Antibody edits against a DUF2249 domain protein

The target, a DUF2249 domain-containing protein from Chromatiales: MEIRLDVRDLPPPEPMQQVLDRLPELAPGDLLRMLHRRDPYPLYPILKDMGFAHTVRHRLEVPFEILIWRADGPVPDAVRNEQPGAGS

The starting antibody Fv: VH: QVQLVQSGAEVKKPGASVKVSCKASGYTFRFGYMHWVRQAPGQGLEWMGWILPTFGTTNYAQKVQGRVTMTADTSTSTAYMDLRSLRSDDTAVYYCARDYFGLPFDVWGQGTTVTVSS VL: DIVMTQTPLSLSVTPGQPASISCKSSQSLVDSDGSGAVYWYLQKPGQPPQLLIYEDSYRFSGVPDRFSGSGSGTDFTLKISRVEAEDVGIYYCMQDYKMLFTFGQGTKVEIK

Folding the sequences together gives this model.
């Protein structure tokens, strides 16, 4: 299952509040896909300590796509099947 | 309603330590970062580091690395900055400032003057 | 560390006239390893700093629309379209790349 959040037009702190509200809905193997106008650095330590993994992809016109999944579950197909950008 | 209230002014001798407190109210303390920023007399702002209170994770500016310890107590919503081996050039106003999910330093404490003199 | 260089360091402005402050970073704030932004603060005499502009160009709540931010890469600008007496103080830019924060030296704005 995939949850898609487009938070590009939301003012702080709403983007991170919405992500944090949706994280409990993720089962092992499920994906949360977030579209953001900036790289949300402050989120990443919180995700790790809550037991979630993430990867960041830079895509034209998005520009940031953050994939989030449970660290205790299988890696989602979308994460394994896409070519990562250099360092993002 | 969001407030950061800091401890009072300190006068110290070189070689001593100082611990400044910052009590937060009006928001959920564990969901943000707390930063410390200092300002020497007549000088600009200097970032010292941050702490993520829930986990105690810290990151310090290189200039103060090794001399600073930042801590937080989530049960009292209070952050602390401990600066050791004080020198006269540590004389400054020390501010705490919160980082609320994409809004760095949107609220500041009133500042704590620390004077280091021989 | 990323160095933020402000120019000018001091401005004396006739009330009602525009002002412009430049801030340049020693490297691009966006690369393959991460993304940062510029923030602008005003420190009025005897007060802590206050946030004016976040994420390069967005006005913080309650900030008058005579303040505007712009820029990208290494070059950033704060503009005040019509300076008022209450705008007196020291303006700072700041960057947040990879959660390592640095301020510019400050620009003192005075009314003449």
């Amino acid at each position: 299952m995939e949850i898609r959040l487009d938070v590009r037009d939301l003012p702080p702190p709403e983007p991170m509040q919405q992500v944090l509200d949706r994280l409990p809905e993720l089962a092992p193997g499920d994906l949360l896909r977030m579209l953001h106008r900036r790289d949300p650095y402050p989120l990443y330590p919180i995700l790790k300590d809550m037991g979630f993994a993430h990867t960041v992809r830079h895509r034209l016109e998005v520009p940031f796509e953050i994939l989030i999944w449970r660290a205790d579950g299988p890696v989602p197909d979308a994460v394994r099947n896409e070519q990562p950008g250099a360092g993002s | 309603q969001v407030q950061l209230v800091q401890s009072g002014a300190e006068v110290k001798k070189p070689g001593a330590s100082v611990k400044v407190s910052c009590k937060a109210s009006g928001y959920t303390f564990r969901f943000g970062y707390m930063h410390w920023v200092r300002q020497a007399p007549g000088q600009g702002l200097e970032w010292m580091g941050w702490i993520l209170p829930t986990f105690g994770t810290t990151n310090y500016a290189q200039k103060v690395q090794g001399r600073v310890t930042m801590t937080a107590d989530t049960s009292t919503s209070t952050a602390y900055m401990d600066l050791r081996s004080l020198r006269s050039d540590d004389t400054a106003v020390y501010y705490c400032a919160r980082d609320y999910f994409g809004l760095p330093f949107d609220v500041w404490g009133q500042g704590t003057t620390v004077t280091v003199s021989s | 560390d990323i160095v933020m260089t402000q120019t000018p360091l001091s401005l004396s402005v006739t009330p009602g006239q525009p002002a412009s402050i430049s801030c340049k970073s020693s490297q691009s704030l966006v690369d393959s390893d991460g993304s940062g932004a510029v923030y602008w603060y005003l420190q009025k005499p005897g007060q802590p700093p206050q946030l004016l502009i976040y994420e390069d160009s967005y006005r913080f709540s309650g900030v008058p629309d005579r303040f505007s931010g712009s820029g990208s890469g290494t070059d950033f600008t704060l503009k005040i379209s019509r300076v008022e007496a209450e705008d007196v103080g020291i303006y700072y830019c700041m960057q947040d790349y990879k959660m390592l924060f640095t301020f510019g030296q400050g620009t003192k704005v005075e009314i003449k």

The site spans target loops (Pro11 to Pro13, Arg37 to Pro40) and helical residues including Met16, Leu20, Tyr41, Pro42, Ile46 and Asp49. Numbering is sequential along each chain, and heavy and light mark antibody residues. All structures and outcomes here are computed, not measured.

1. Q: What follows heavy Gly102Trp and Pro104Ile in CDR-H3? The glycine grazes target Pro12; the proline has no steady contact. A: The edits are predicted to strengthen binding, and this mutant becomes the parent, the base for further edits. The tryptophan covers target Pro12, Met16 and Arg38 through Pro42, plausibly filling empty space. The isoleucine makes no lasting contact, though it may also contribute.

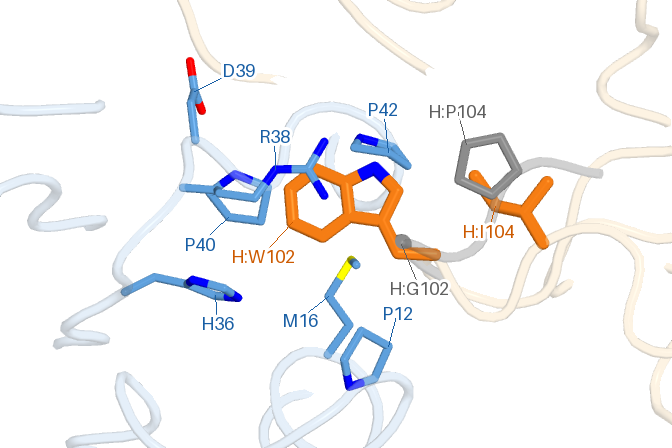
Heavy Gly102Trp and Pro104Ile, old side chains gray and new orange, with target residues including Pro12, Met16 and Pro42 in blue. The close-ups each come from a single predicted structure, whose polar contacts are dashed; the text follows the consensus of the predictions, so the two can differ.

2. Q: What about heavy Met34Ile and Leu103Ile with light Leu29Phe? Only heavy Leu103, in CDR-H3, touches the target, at Pro13. A: The predicted effect is negative, so the parent stays. Heavy Ile103 meets target Pro12 instead. The other two remain off the interface, and the contacts offer no clear cause.

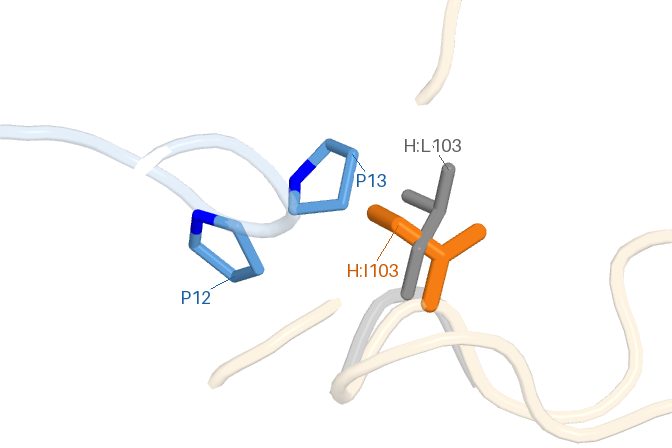
Heavy Leu103Ile with target Pro12 and Pro13.

3. Q: How do heavy Leu52Met, Phe55Asp and Trp102Asp fare? In CDR-H2, Leu52 and Phe55 touch target Pro45, the latter also Asp49; the tryptophan covers its broad patch. A: The mutant outperforms the parent in silico and replaces it. The methionine touches target Pro45 and Ile46, heavy Asp55 only brushes Pro45, and heavy Asp102 retains Met16 and Pro42. Light Tyr39 gains a hydrogen bond to target Arg38, perhaps offsetting some lost packing.

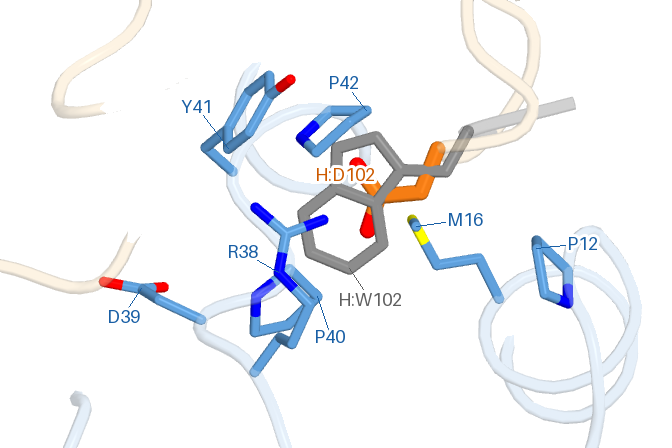
Heavy Trp102Asp with target Pro12, Met16 and Arg38 through Pro42.

4. Q: What do heavy Phe29Ser and Asp55Phe do? Phe29, in CDR-H1, lies off the interface, and Asp55 skims target Pro45. A: They are predicted to destabilize the complex and are dropped. Heavy Phe55 rests on target Asp49, while heavy Phe101 loses target Ile46. A ring may suit that acidic neighbor poorly, or serine may loosen CDR-H1.

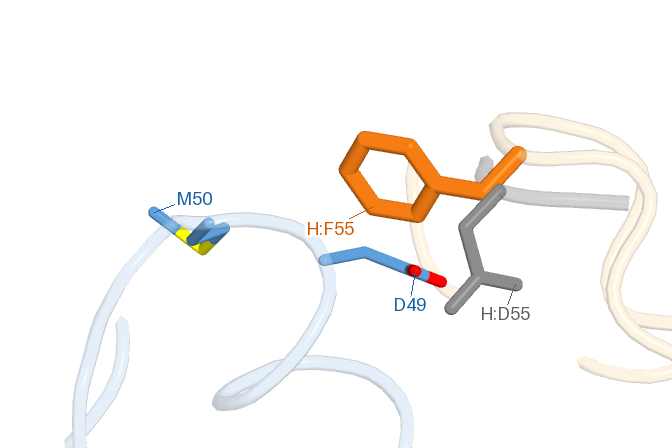
Heavy Asp55Phe with target Asp49 and Met50, the old binder overlaid on the new pose.

5. Q: And heavy Leu103Lys with Ile104Leu? Leu103 now lies against target Pro12; heavy Ile104 has no steady partner. A: The pair underperforms in silico, leaving the parent unchanged. The lysine touches target Pro13, which heavy Tyr100 loses, and position 104 remains unengaged. A charge may be unwelcome beside these nonpolar prolines.

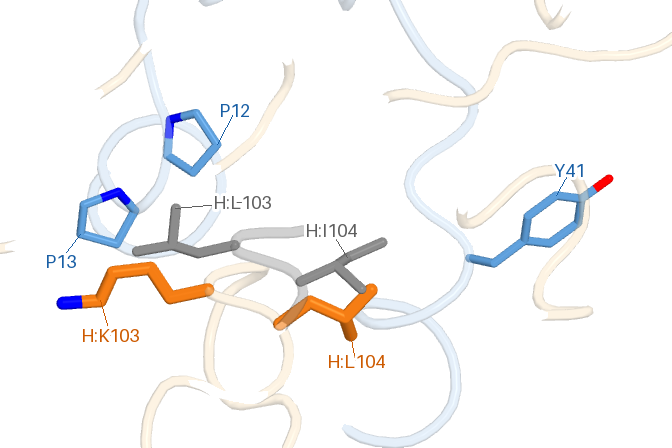
Heavy Leu103Lys and Ile104Leu with target Pro12, Pro13 and Tyr41.

6. Q: What comes of heavy Met52Leu, Asp55Phe and Asp102Gly? Met52 touches target Pro45 and Ile46, heavy Asp55 grazes Pro45, and heavy Asp102 meets Met16 and Pro42. A: The edits are predicted to weaken binding greatly and are discarded. The leucine keeps both contacts and the phenylalanine reaches target Asp49, but the glycine only brushes Pro12. Emptying position 102 probably adds to a cost at 55.

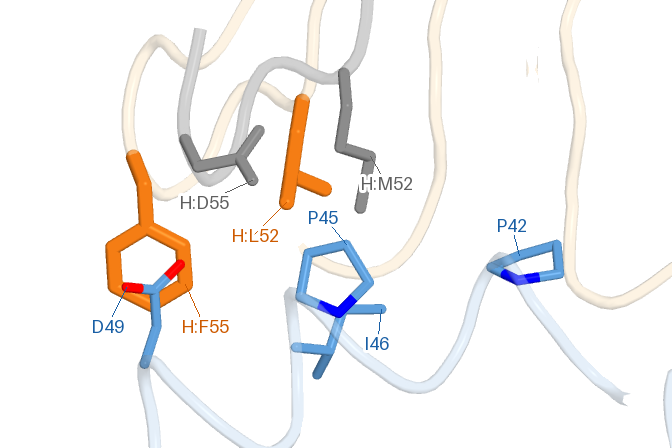
Heavy Met52Leu and Asp55Phe with target Pro42, Pro45, Ile46 and Asp49.

7. Q: What about heavy Phe31Met, Thr54Trp and Phe101Leu? Both phenylalanines touch target Leu20 and Ile46, with heavy Phe101 also on Pro13 and Met16; the threonine meets target Asp49. A: The predicted effect is strongly negative, and the parent stands. The methionine keeps its partners and the tryptophan adds target Pro45, but the leucine loses Leu20 and Ile46. It may be too small for this hydrophobic patch, though no edit is isolated.

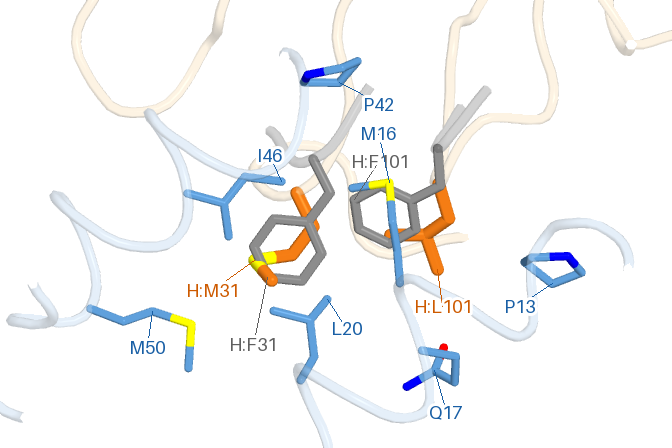
Heavy Phe101Leu and Phe31Met with target residues including Met16, Leu20 and Ile46.

8. Q: How do heavy Met52Leu and Asp102Trp fare? The methionine contacts target Pro45 and Ile46, the aspartate Met16 and Pro42. A: They are predicted to stabilize the complex, giving a new parent. The leucine holds the same partners, and the tryptophan regains its broad patch, probably burying more surface. This design differs from mutant 1 only by heavy Phe55Asp, so that edit is itself favorable, although its sparse contacts do not explain why.

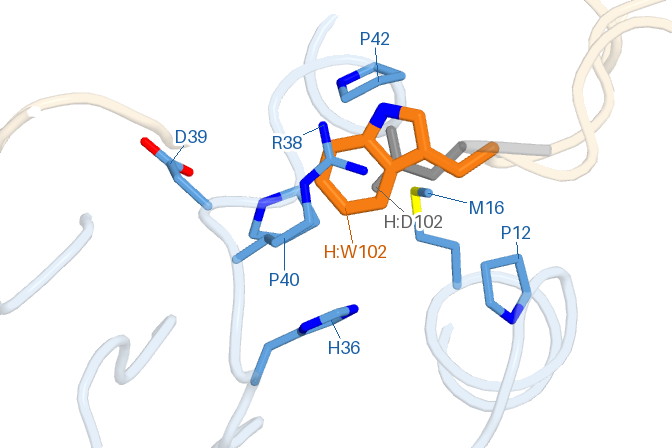
Heavy Asp102Trp with target residues including Pro12, Met16, Arg38 and Pro42.

9. Q: What follows heavy Tyr33Trp and Leu103Phe? The CDR-H1 tyrosine lies against target Pro42 and hydrogen-bonds to its backbone; the leucine touches Pro12 and Pro13. A: The mutant underperforms in silico and is set aside. Heavy Trp33 keeps the bond and adds target Pro45, but the pose shifts and heavy Phe103 meets target Arg38, Tyr41 and Pro42. The extra bulk may force a poorer fit.

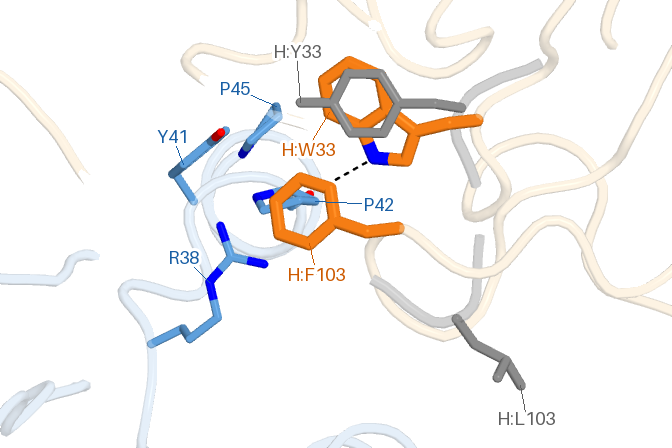
Heavy Leu103Phe and Tyr33Trp with target Arg38, Tyr41, Pro42 and Pro45, the old binder overlaid on the new pose.

10. Q: And heavy Tyr100Trp with light Asp33Tyr? The CDR-H3 tyrosine touches target Pro13 and hydrogen-bonds to Gln17; the CDR-L1 aspartate skims target Asp39 and His58. A: The predicted effect is about neutral, and the parent is kept. Tryptophan preserves both interactions, suggesting either ring serves, while light Tyr33 finds no steady partner.

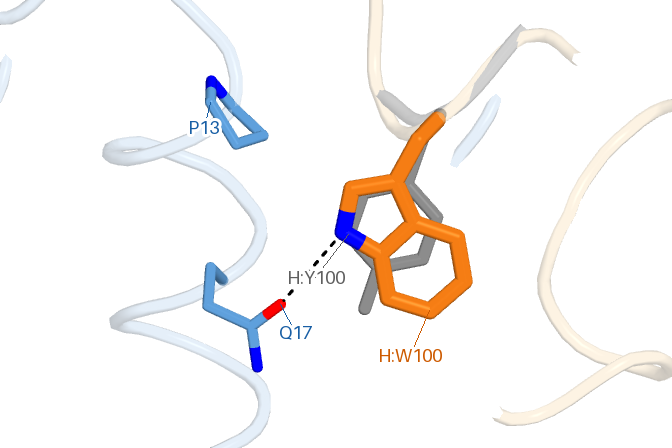
Heavy Tyr100Trp with target Pro13 and Gln17.

11. Q: What do heavy Arg30Asn and Tyr100Lys do? The CDR-H1 arginine forms a salt bridge with target Asp49; the tyrosine engages Pro13 and Gln17. A: They are predicted to weaken binding and are not kept. The asparagine merely grazes target Ile46, and the lysine retains only Pro13. Losing the salt bridge, the hydrogen bond or both is the likely cost.

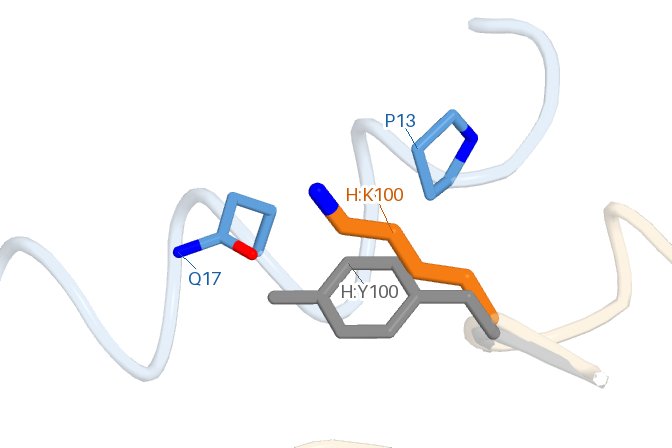
Heavy Tyr100Lys with target Pro13 and Gln17.

12. Q: What comes of heavy Phe31Gln and Thr54Tyr? The phenylalanine covers target Leu20, Ile46 and Met50; the threonine touches Ile46 and Asp49. A: In silico the mutant underperforms by a wide margin, so the parent remains. The tyrosine adds a hydrogen bond to target Asp49, but the glutamine hardly reaches Leu20 and Ile46. Lost hydrophobic packing probably outweighs the new bond.

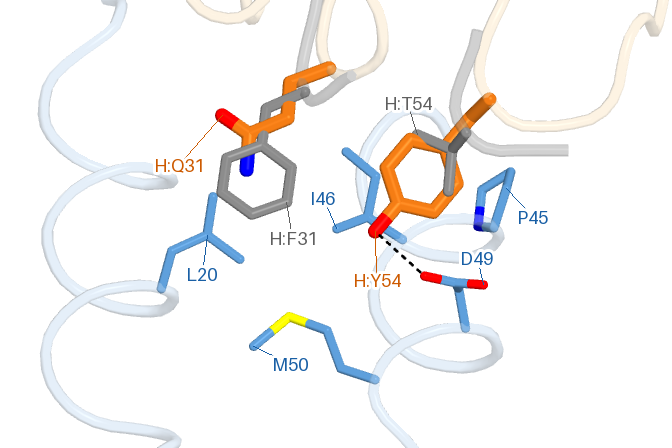
Heavy Thr54Tyr and Phe31Gln with target residues including Leu20, Ile46 and Asp49.

13. Q: How about heavy Trp102Val and Leu103Val? The tryptophan spans target Pro12, Met16 and Arg38 through Pro42; the leucine meets Pro12 and Pro13. A: The pair is predicted to destabilize the complex severely and is dropped. Heavy Val102 only brushes target His36 and Arg37, and heavy Val103 keeps just Pro12. These short, branched side chains seem unable to fill the space.

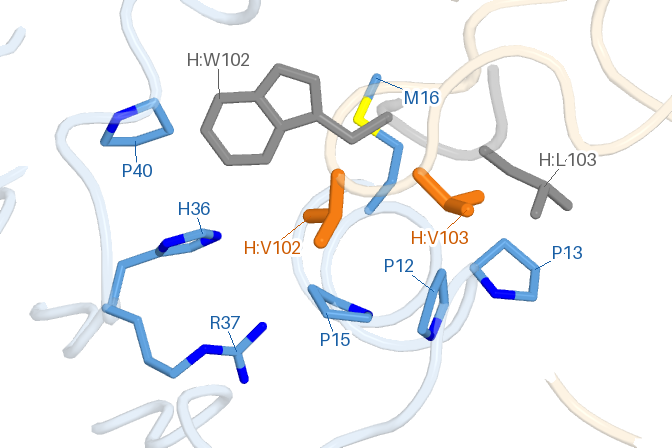
Heavy Trp102Val and Leu103Val with target residues including Pro12, Met16, His36 and Arg37.

14. Q: What follows heavy Phe101Arg with light Ser35Asp and Ala37Glu? The phenylalanine contacts target Pro13, Met16, Gln17, Leu20, Leu43 and Ile46. In CDR-L1, the serine makes a backbone hydrogen bond to target Arg38, which the alanine grazes. A: The predicted effect is negative; the parent stays. The aspartate keeps that bond and the glutamate rests against Arg38. Heavy Arg101 hydrogen-bonds to target Gln17 but loses Leu43 and Ile46, suggesting this patch prefers a nonpolar ring.

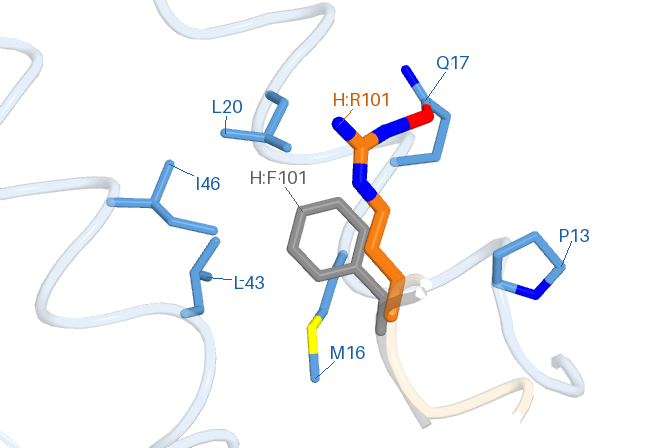
Heavy Phe101Arg with target residues including Gln17, Leu20, Leu43 and Ile46.

15. Q: What do heavy Tyr33Ala and light Glu55Pro do? The tyrosine holds target Pro42 by packing and a hydrogen bond; the CDR-L2 glutamate touches target Pro12 and forms salt bridges with Arg37 and Arg38. A: They are predicted to weaken binding sharply and are discarded. The alanine has no steady contact, and the proline only skims target Pro11 and Pro12. Either lost polar anchor could account for the drop.

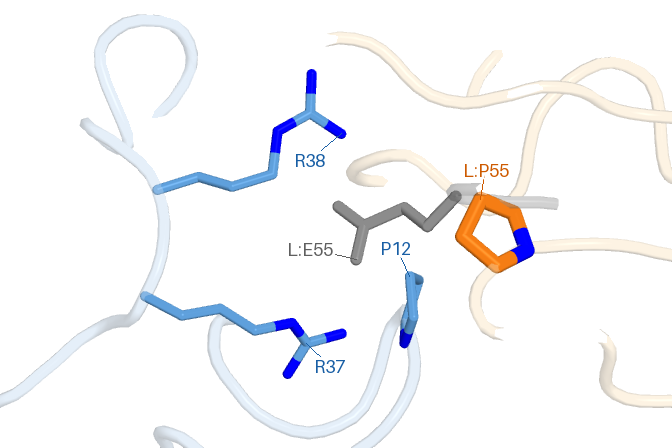
Light Glu55Pro with target Pro12, Arg37 and Arg38.

The best design is mutant 8, carrying heavy Phe55Asp, Gly102Trp and Pro104Ile. It far outperforms the start in silico, and its interface is predicted with confidence.

Its sequence: VH: QVQLVQSGAEVKKPGASVKVSCKASGYTFRFGYMHWVRQAPGQGLEWMGWILPTDGTTNYAQKVQGRVTMTADTSTSTAYMDLRSLRSDDTAVYYCARDYFWLIFDVWGQGTTVTVSS VL: DIVMTQTPLSLSVTPGQPASISCKSSQSLVDSDGSGAVYWYLQKPGQPPQLLIYEDSYRFSGVPDRFSGSGSGTDFTLKISRVEAEDVGIYYCMQDYKMLFTFGQGTKVEIK

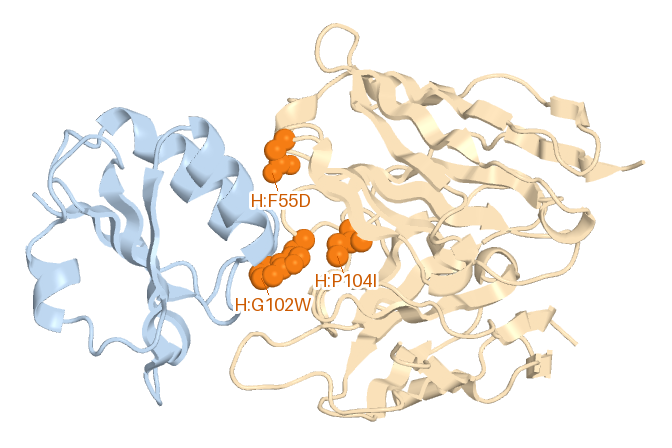
The final complex, target pale blue and binder pale orange, with side chains that differ from the start as orange spheres.

The predictions favor an aromatic core: heavy Phe31 and Phe101 on the hydrophobic patch around target Leu20 and Ile46, and heavy Trp102 reaching Met16 and Pro42. Aspartate at 102 also reaches that pair and appears tolerable. Leucine seems to suit heavy 103, beside the target's prolines, and aspartate is preferred to phenylalanine at heavy 55.

Around the core, they favor keeping polar anchors: heavy Tyr33 to the target Pro42 backbone, tyrosine or tryptophan at heavy 100 to target Gln17, heavy Arg30 to target Asp49, and light Glu55 to target Arg37 and Arg38. Since edits came in groups, the cautions are inferences: avoid glycine or valine at heavy 102, replacing the rings at heavy 31 and 101, adding bulk or charge at heavy 103, and removing those anchors.